# Reshaping an antibody Fv against a PqqD family protein

The target was a PqqD family protein from an unclassified Gemmatimonadota bacterium, possibly just one domain of it. Its binding site combined strands and adjoining loops with a neighbouring group of helices.

Target sequence: MRLPTADPQVICCGVAGGAVLLSTEQEVYYGLNTVGAYVWEHLPPVCQTVEQLSAALSALHPDVPVESIRADIQELLDALGAHGLVHSPVGAPTCDDSVAPHSVS

Starting Fv: VH: EVQLLESGGGLVQPGGSLRLSCAASGFHRLFSSLNWVRQAPGKGLEWVSSIDIESGETYYADSLKGRFTISRDNSKNTLYLQMNSLRAEDTAVYYCARLNFNSVDIWGQGTLVTVSS VL: QSVLTQPPSASGTPGQRVTISCTGTSSDIAGVLIISWYQQLPGTAPKLLIYGNKKRPSGVPNRFSGSKSGTSASLAISGLRSEDFADYYCGTLDVFNQVFVFGGGTRLEIK

Here is the predicted structure of the unmutated complex.
Amino acid sequence: MRLPTADPQVICCGVAGGAVLLSTEQEVYYGLNTVGAYVWEHLPPVCQTVEQLSAALSALHPDVPVESIRADIQELLDALGAHGLVHSPVGAPTCDDSVAPHSVS
Amino acid sequence: EVQLLESGGGLVQPGGSLRLSCAASGFHRLFSSLNWVRQAPGKGLEWVSSIDIESGETYYADSLKGRFTISRDNSKNTLYLQMNSLRAEDTAVYYCARLNFNSVDIWGQGTLVTVSS
Amino acid sequence: QSVLTQPPSASGTPGQRVTISCTGTSSDIAGVLIISWYQQLPGTAPKLLIYGNKKRPSGVPNRFSGSKSGTSASLAISGLRSEDFADYYCGTLDVFNQVFVFGGGTRLEIK
């Protein structure tokens, strides 16, 4: 399954304990922990699919089942999409709903 | 499905200690944190402490002055709050809560701590 | 230090619209952080009502809405009902200091 792409107007800065995302369009900041920062840094073109990203994180967390890692990644990607921080490479844009990436209301 | 269940509240004398527990089920561990939030009788919500589940980094409200310690037991999927040198103003309902992507989306039922005077 | 200020109380009659404010201090940080809102019904734990300044979780009626401009955020409740009697809190994660901050809370009375 293809990863969404980062919004080009979002700036990411590393900080102790993770990263801060600045949405320059919304003029607001979002926090990510260390794992969240790793996911952000591995969005396209670094990784292309959720499977690639899951494998990379699974290698760093061998004590966590890969199914749990994939589920955690998907939940983070959904949250990022709901806040307009990433964009799905597939599906038609909804005209009045961006709560989740490409959700059909 | 994430559920949080607090325990360990009770009556304690000033200067005493108490350890609260929070059993977490279905918790997403990689990008969330677990938190303690308290509410004194008739008062508002006060954030107390957090622990990032993946890194183990901890953060505390300045008002606690090092009297409380948050910790976690990975083998039991349990969050703890060790409270020392308790004072009357620590009397409150203590909630376990999940911070998920910048907001608190899951709350436990709370456990009451009463510090008698 | 981030501080979120809410009026201690608000009131309305059934069917009316009421707004509850949440204002950050003069700190530059408060103006750029996202706000969430929490409802606490009498005798119950809080629940998430609004996140991301204006988004509703599944199950929250659309008569609850949020907005934010600068250091000021608002929760609006339209079509006020007796079951809306609750305390309402705004909250924000200070991403630079890694602390969470709640407003003082607003008790909404239904008259």

All structures and binding effects described here were computed, and none was measured in a laboratory. Antibody residues are marked heavy or light and numbered sequentially along each chain; unmarked residues belong to the target. Each variant was built on, and compared with, the best design so far, called the incumbent.

## 1. Heavy 31 and light 55

With glycine in place of heavy Phe31 and aspartate in place of light Lys55, computed binding went down. The phenylalanine had rested against Asp72 and Leu76, whereas glycine only grazed Asn33 and Val35. Aspartate lost the lysine's hydrogen bond to the Ala82 backbone and most of its contact with His83. Either loss could have been responsible.

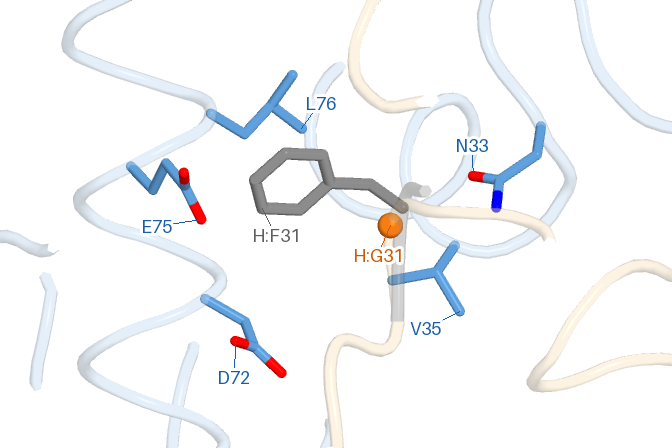
Glycine in place of heavy Phe31 near Asp72 and Leu76, with the old side chain gray, the new residue orange and target residues blue. Each close-up shows one of several predicted models, with close polar atoms joined by dashes; the text goes by what most predictions agree on, which may be fewer bonds.

## 2. Heavy 101

Tyrosine in place of heavy Phe101 lowered computed binding. In CDR-H3, the phenylalanine had filled a largely nonpolar pocket lined by Tyr30, Leu32, Leu76, Ala79, Leu80 and His83. Tyrosine kept only Leu76 and hydrogen-bonded to the Asp72 backbone, while heavy Asn102 lost its bond to the Gly31 backbone. The pocket probably could not accommodate the hydroxyl, forcing the ring to shift.

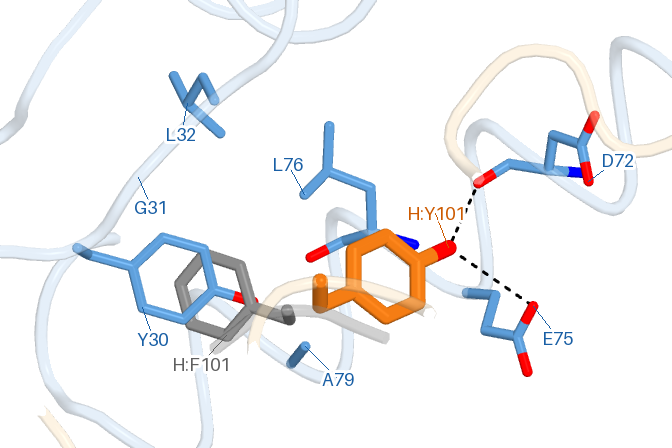
Tyrosine in place of heavy Phe101, with Tyr30, Leu32, Asp72 and Leu76.

## 3. Heavy 30 and 31

Aspartate in place of heavy Leu30, with histidine in place of heavy Phe31, sent computed binding down. Aspartate preserved the leucine's backbone hydrogen bonds to Asn33 and Asp72 but put a negative charge beside Asp72. Histidine still touched Leu76 and bonded to Asp72 and Glu75. Charge repulsion or the loss of a nonpolar ring may have outweighed those new bonds.

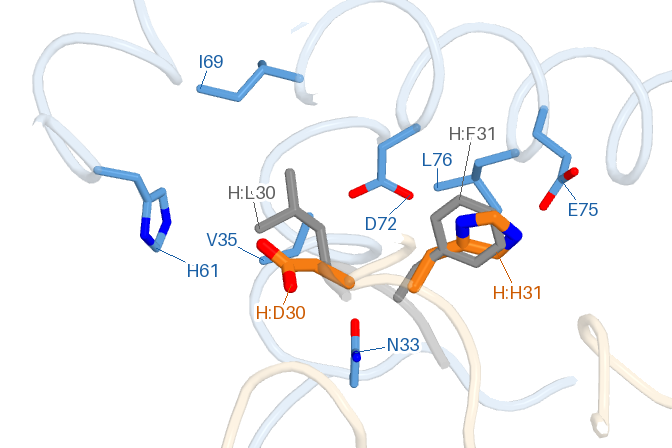
Aspartate and histidine in place of heavy Leu30 and Phe31, near Asn33, Asp72 and Glu75.

## 4. Heavy 101

Computed binding fell with leucine in place of heavy Phe101. Leucine reached Ala79, Leu80 and His83 but gave up Tyr30, Leu32 and Leu76. Being hydrophobic was apparently not enough, since the smaller, branched side chain covered only part of the pocket.

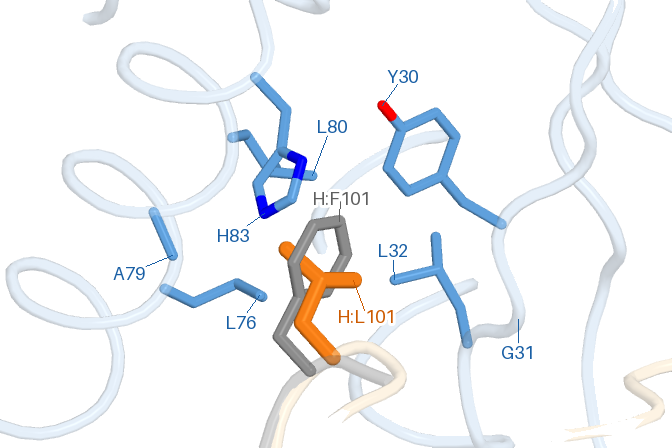
Leucine in place of heavy Phe101, among Tyr30, Leu76, Ala79, Leu80 and His83.

## 5. Heavy 31 and 59

Leucine in place of heavy Phe31 and histidine in place of heavy Tyr59 left computed binding about the same, and the incumbent stayed. Leucine maintained the contacts with Asp72 and Leu76 and added Val35, suggesting that this position needed nonpolar bulk more than aromaticity. Heavy Tyr59 had only brushed Gly17, and histidine made no persistent contact.

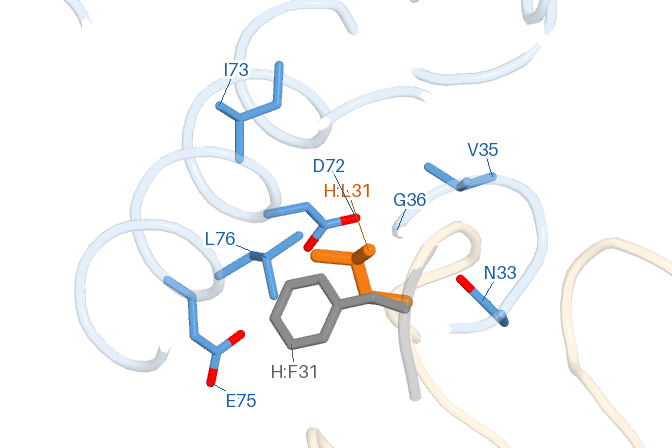
Leucine in place of heavy Phe31, near Val35, Asp72 and Leu76.

## 6. Light 52

Phenylalanine in place of light Gly52 brought computed binding down. Where glycine had scarcely met His83, the new CDR-L2 ring lay against both Val28 and His83. Heavy Phe101, however, lost Leu32, Leu80 and His83. Bulk at the pocket's rim seemed to have displaced the more valuable ring inside it.

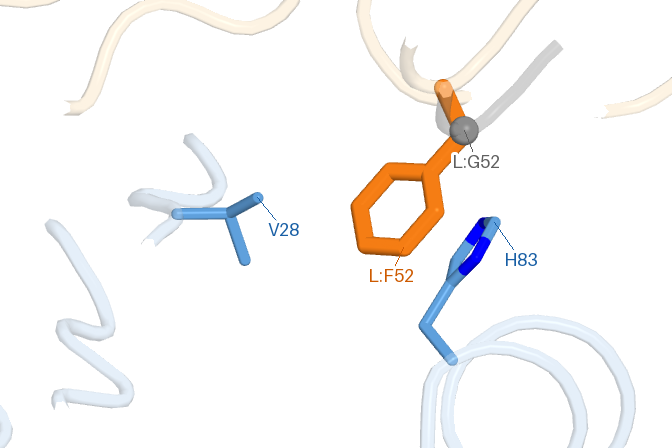
Phenylalanine in place of light Gly52, beside Val28 and His83.

## 7. Heavy 52 and light 95

This variant had histidine in place of heavy Asp52 and tyrosine in place of light Val95, and computed binding dropped. The aspartate's hydrogen bond to Asn33 disappeared. Tyrosine kept the valine's contacts with Val20 and Gly31 and extended to Leu32, while heavy Phe101 lost Tyr30, Leu32 and Ala79. Both the missing bond and crowding near the pocket were plausible causes.

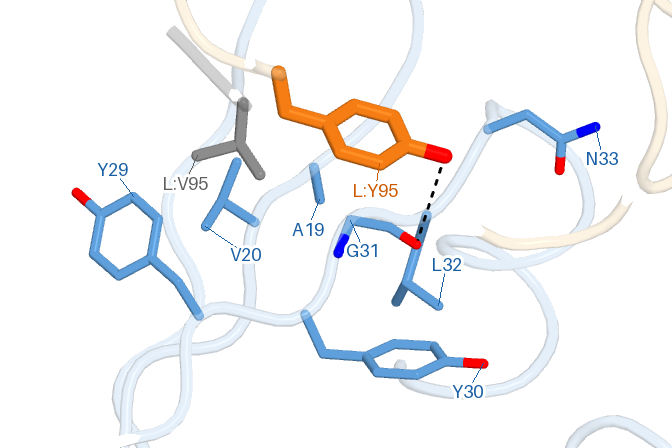
Tyrosine in place of light Val95, with Val20, Gly31 and Leu32.

## 8. Heavy 101 and light 96

Methionine in place of heavy Phe101, together with tryptophan in place of light Phe96, reduced computed binding. Methionine held Ala79, Leu80 and His83 but missed Tyr30, Leu32 and Leu76. Tryptophan met Val20 and Tyr29 just as phenylalanine had. The contacts pointed to an underfilled pocket, though a cost from tryptophan could not be excluded.

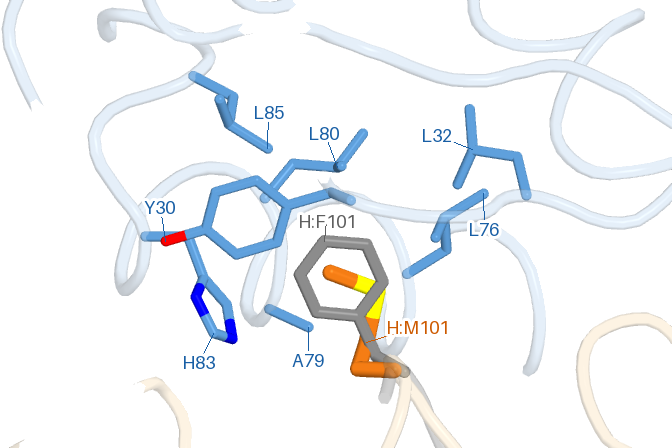
Methionine in place of heavy Phe101, among Tyr30, Leu32, Ala79, Leu80 and His83.

## 9. Heavy 101 and light 32

With methionine in place of both heavy Phe101 and light Val32, computed binding was essentially unchanged, and the incumbent remained. This time heavy Met101 retained Tyr30, although Leu32 and Leu76 were again lost. Light Met32 kept the valine's backbone pairing with Tyr29 and also reached Glu27. That contact, or a new hydrogen bond from heavy His28 to Asp72, may have offset the poorer filling.

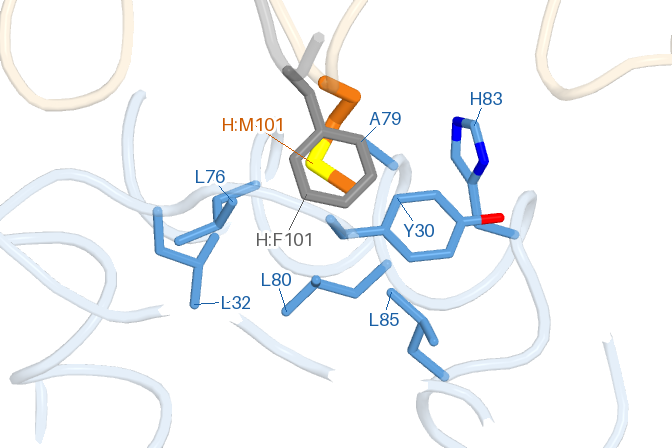
Methionine in place of heavy Phe101, with Tyr30, Leu76, Ala79 and His83.

## 10. Heavy 100 and light 34

Computed binding declined with tyrosine in place of heavy Asn100 and phenylalanine in place of light Ile34. Tyrosine leaned on Glu75, which asparagine had hardly touched, and phenylalanine added His83 to the isoleucine's Val28 and Tyr30. These apparent gains did not explain the result.

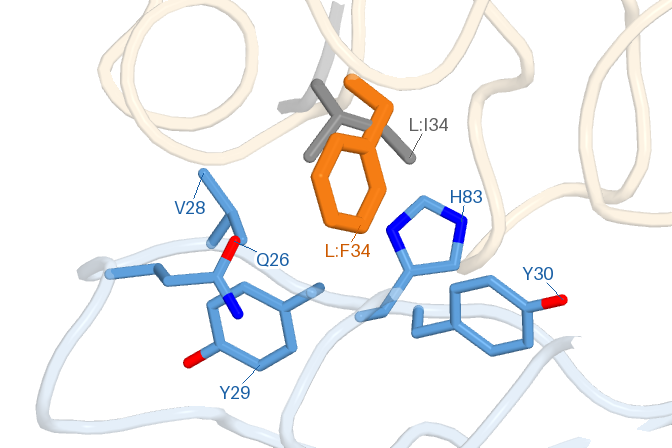
Phenylalanine in place of light Ile34, near Val28, Tyr30 and His83.

## 11. Heavy 30 and 101

Histidine in place of heavy Leu30 and threonine in place of heavy Phe101 drove computed binding sharply down. Histidine gained Val64 and exchanged a backbone hydrogen bond to Asp72 for one from its side chain. Threonine touched and bonded to Tyr30 but abandoned the rest of the pocket. Vacating that nonpolar surface was probably the larger cost, although the replacements were not separated.

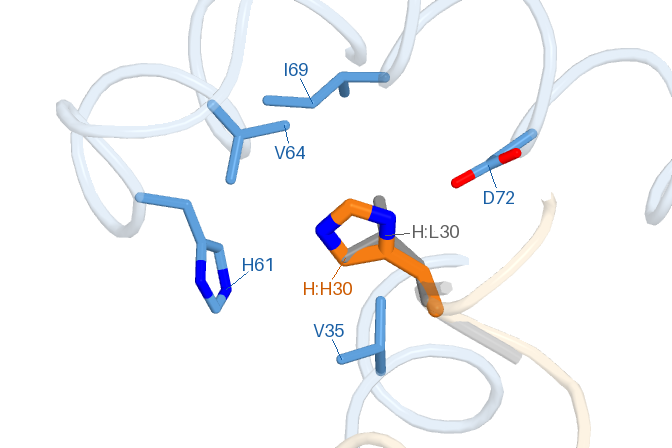
Histidine in place of heavy Leu30, near Val35, Val64 and Asp72.

## 12. Heavy 31

Tyrosine in place of heavy Phe31 made little difference to computed binding and was not kept. The ring still lay against Asp72 and Leu76, and it added a hydrogen bond to Glu75. Unlike heavy 101, this position had room for a hydroxyl, but the bond perhaps only repaid the cost of displacing water.

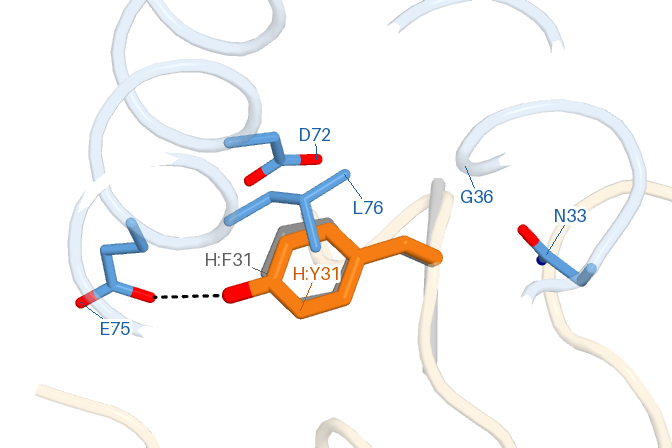
Tyrosine in place of heavy Phe31, with Asp72, Glu75 and Leu76.

## 13. Light 34 and 95

With leucine in place of light Ile34 and proline in place of light Val95, computed binding went up, and this variant became the incumbent. Leucine still met Val28 and Tyr30, and proline still met Val20 and Gly31, so the contacts offered no explanation. Leucine may have fitted more comfortably, or proline may have stiffened CDR-L3 in a useful shape.

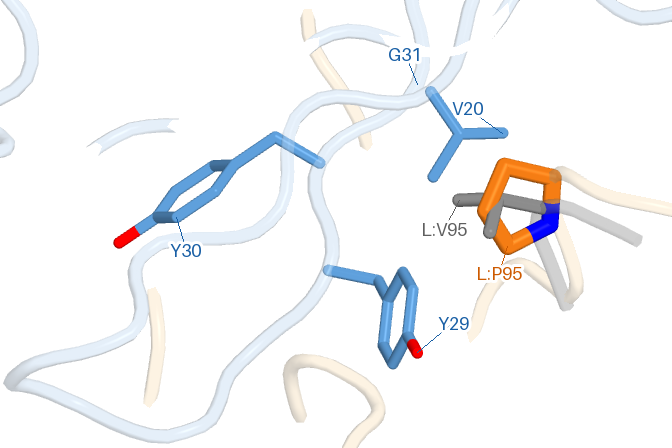
Proline in place of light Val95, beside Val20 and Gly31.

## 14. Heavy 30 and light 95

Isoleucine in place of heavy Leu30 and arginine in place of light Pro95 lowered computed binding. Isoleucine preserved the backbone bonds to Asn33 and Asp72, and arginine stretched beyond Val20 and Gly31 to Asn33. Meanwhile heavy Phe101 lost Tyr30, Leu80 and His83. As in variant 7, a large residue at light 95 accompanied a disturbed pocket, suggesting crowding.

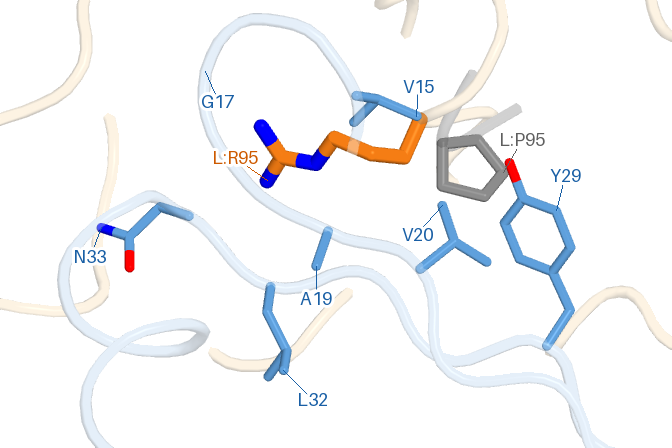
Arginine in place of light Pro95, near Val20, Leu32 and Asn33.

## 15. Light 32

Histidine in place of light Val32 raised computed binding and was carried forward in a new incumbent. It preserved the side-chain contact and backbone pairing with Tyr29, while also resting against Glu27 and hydrogen-bonding to its backbone. Methionine had reached Glu27 too, but the polar ring could satisfy an exposed backbone group, which probably secured CDR-L1 along the strand.

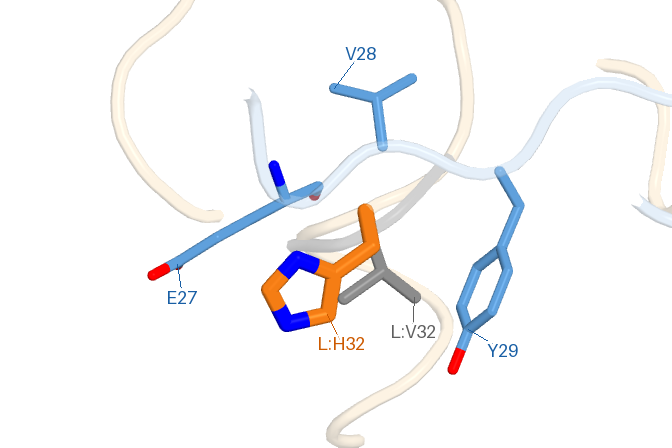
Histidine in place of light Val32, alongside Glu27, Val28 and Tyr29.

## 16. Heavy 101 and light 55

Computed binding went down with leucine in place of heavy Phe101 and arginine in place of light Lys55. Leucine again lost Tyr30, Leu32 and Leu76. Arginine reproduced the lysine's interactions with the Ala82 backbone and His83, lying more closely against Ala82. Since leucine alone had lowered predicted binding in variant 4, it was the likelier cause.

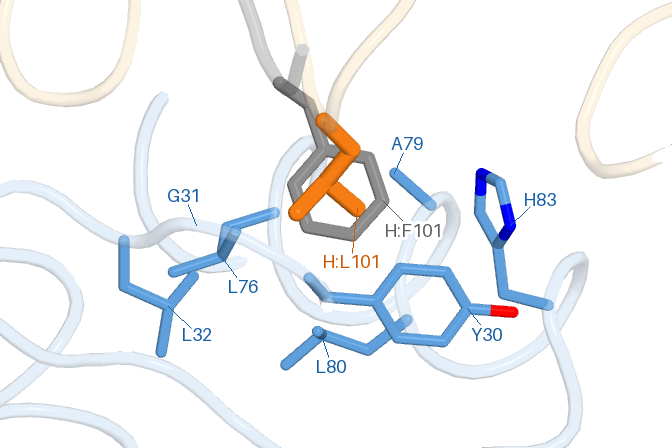
Leucine in place of heavy Phe101, with Tyr30, Leu32, Leu76 and Leu80.

## 17. Heavy 30 and 102

Histidine in place of heavy Leu30, paired with valine in place of heavy Asn102, weakened computed binding. Histidine lost the leucine's contacts with Val35 and Ile69 and its backbone bond to Asp72. Valine stayed against Tyr30 but could not replace the asparagine's hydrogen bond to the Gly31 backbone. Heavy Phe101 also lost Leu76, so both loops may have been less well seated.

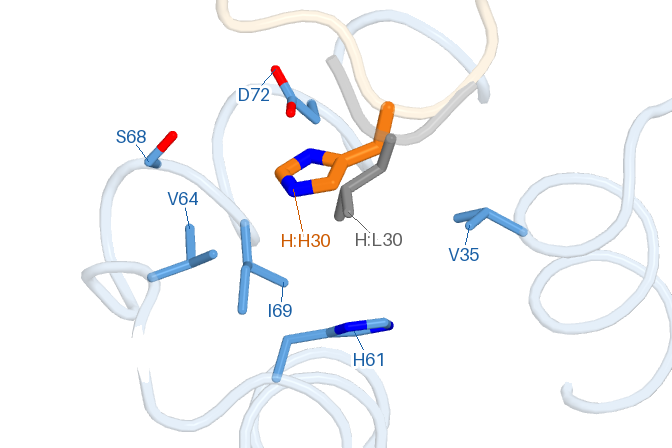
Histidine in place of heavy Leu30, with Val35, Ile69 and Asp72.

## 18. Heavy 98 and 100

With phenylalanine in place of both heavy Arg98 and heavy Asn100, computed binding rose, and both replacements were kept. Heavy Phe100 spread across Glu75, Leu76 and Ala79, covering more of the helix than asparagine had, or tyrosine in variant 10. Heavy Arg98 had formed a salt bridge with Glu75 in the starting design, but it made no lasting contact in the incumbent, and neither did its replacement. The new packing offered the simplest explanation, though heavy Phe98 could have helped shape the loop. The gain came despite heavy Asp105 now sitting near the like-charged Glu75.

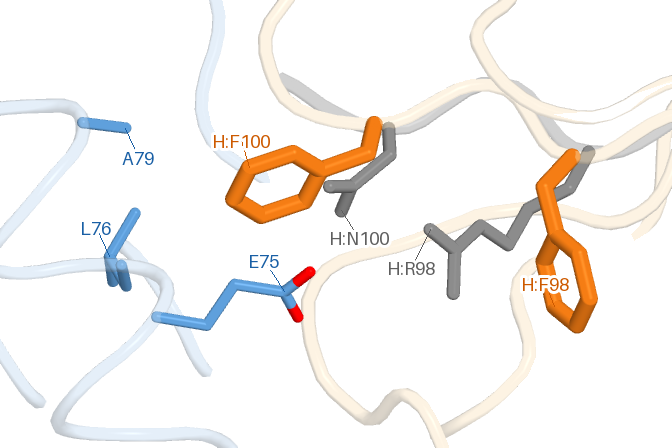
Phenylalanine in place of heavy Arg98 and Asn100, with Glu75, Leu76 and Ala79.

## The resulting design

Variant 18 was the best overall, with a confidently modelled interface and computed binding far above the start. It carried heavy Phe98 and Phe100 and light His32, Leu34 and Pro95.

Final Fv: VH: EVQLLESGGGLVQPGGSLRLSCAASGFHRLFSSLNWVRQAPGKGLEWVSSIDIESGETYYADSLKGRFTISRDNSKNTLYLQMNSLRAEDTAVYYCAFLFFNSVDIWGQGTLVTVSS VL: QSVLTQPPSASGTPGQRVTISCTGTSSDIAGHLLISWYQQLPGTAPKLLIYGNKKRPSGVPNRFSGSKSGTSASLAISGLRSEDFADYYCGTLDPFNQVFVFGGGTRLEIK

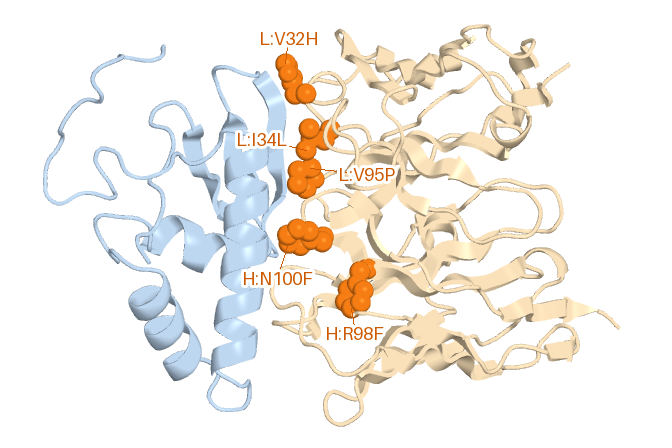
The final complex, with the target pale blue, the Fv pale orange and the side chains that differ from the start as orange spheres.

## What the target wants

The predictions favored phenylalanine at heavy 101, filling the pocket between Tyr30, Leu32 and the helix bearing Leu76 to His83. Around it they favored nonpolar bulk at heavy 31 and, in combination with heavy Phe98, a phenylalanine at heavy 100 against that helix.

Along the strands, the preferred residues were light His32, bonded to the Glu27 and Tyr29 backbones, and the compact, nonpolar pair of light Leu34 and Pro95. The best model also retained hydrogen bonds from the heavy Leu30 backbone to Asn33 and Asp72, heavy Asp52 to Asn33, heavy Asn102 to Gly31, and light Lys55 to Ala82, though none was tested in isolation.

The predictions argued against smaller or hydroxyl-bearing residues at heavy 101 and a bulky ring at light 52. Less directly, they disfavored large side chains at light 95 and negative charge beside Asp72. Extra contacts brought no predicted benefit when they came with heavy Phe101 slipping from its pocket.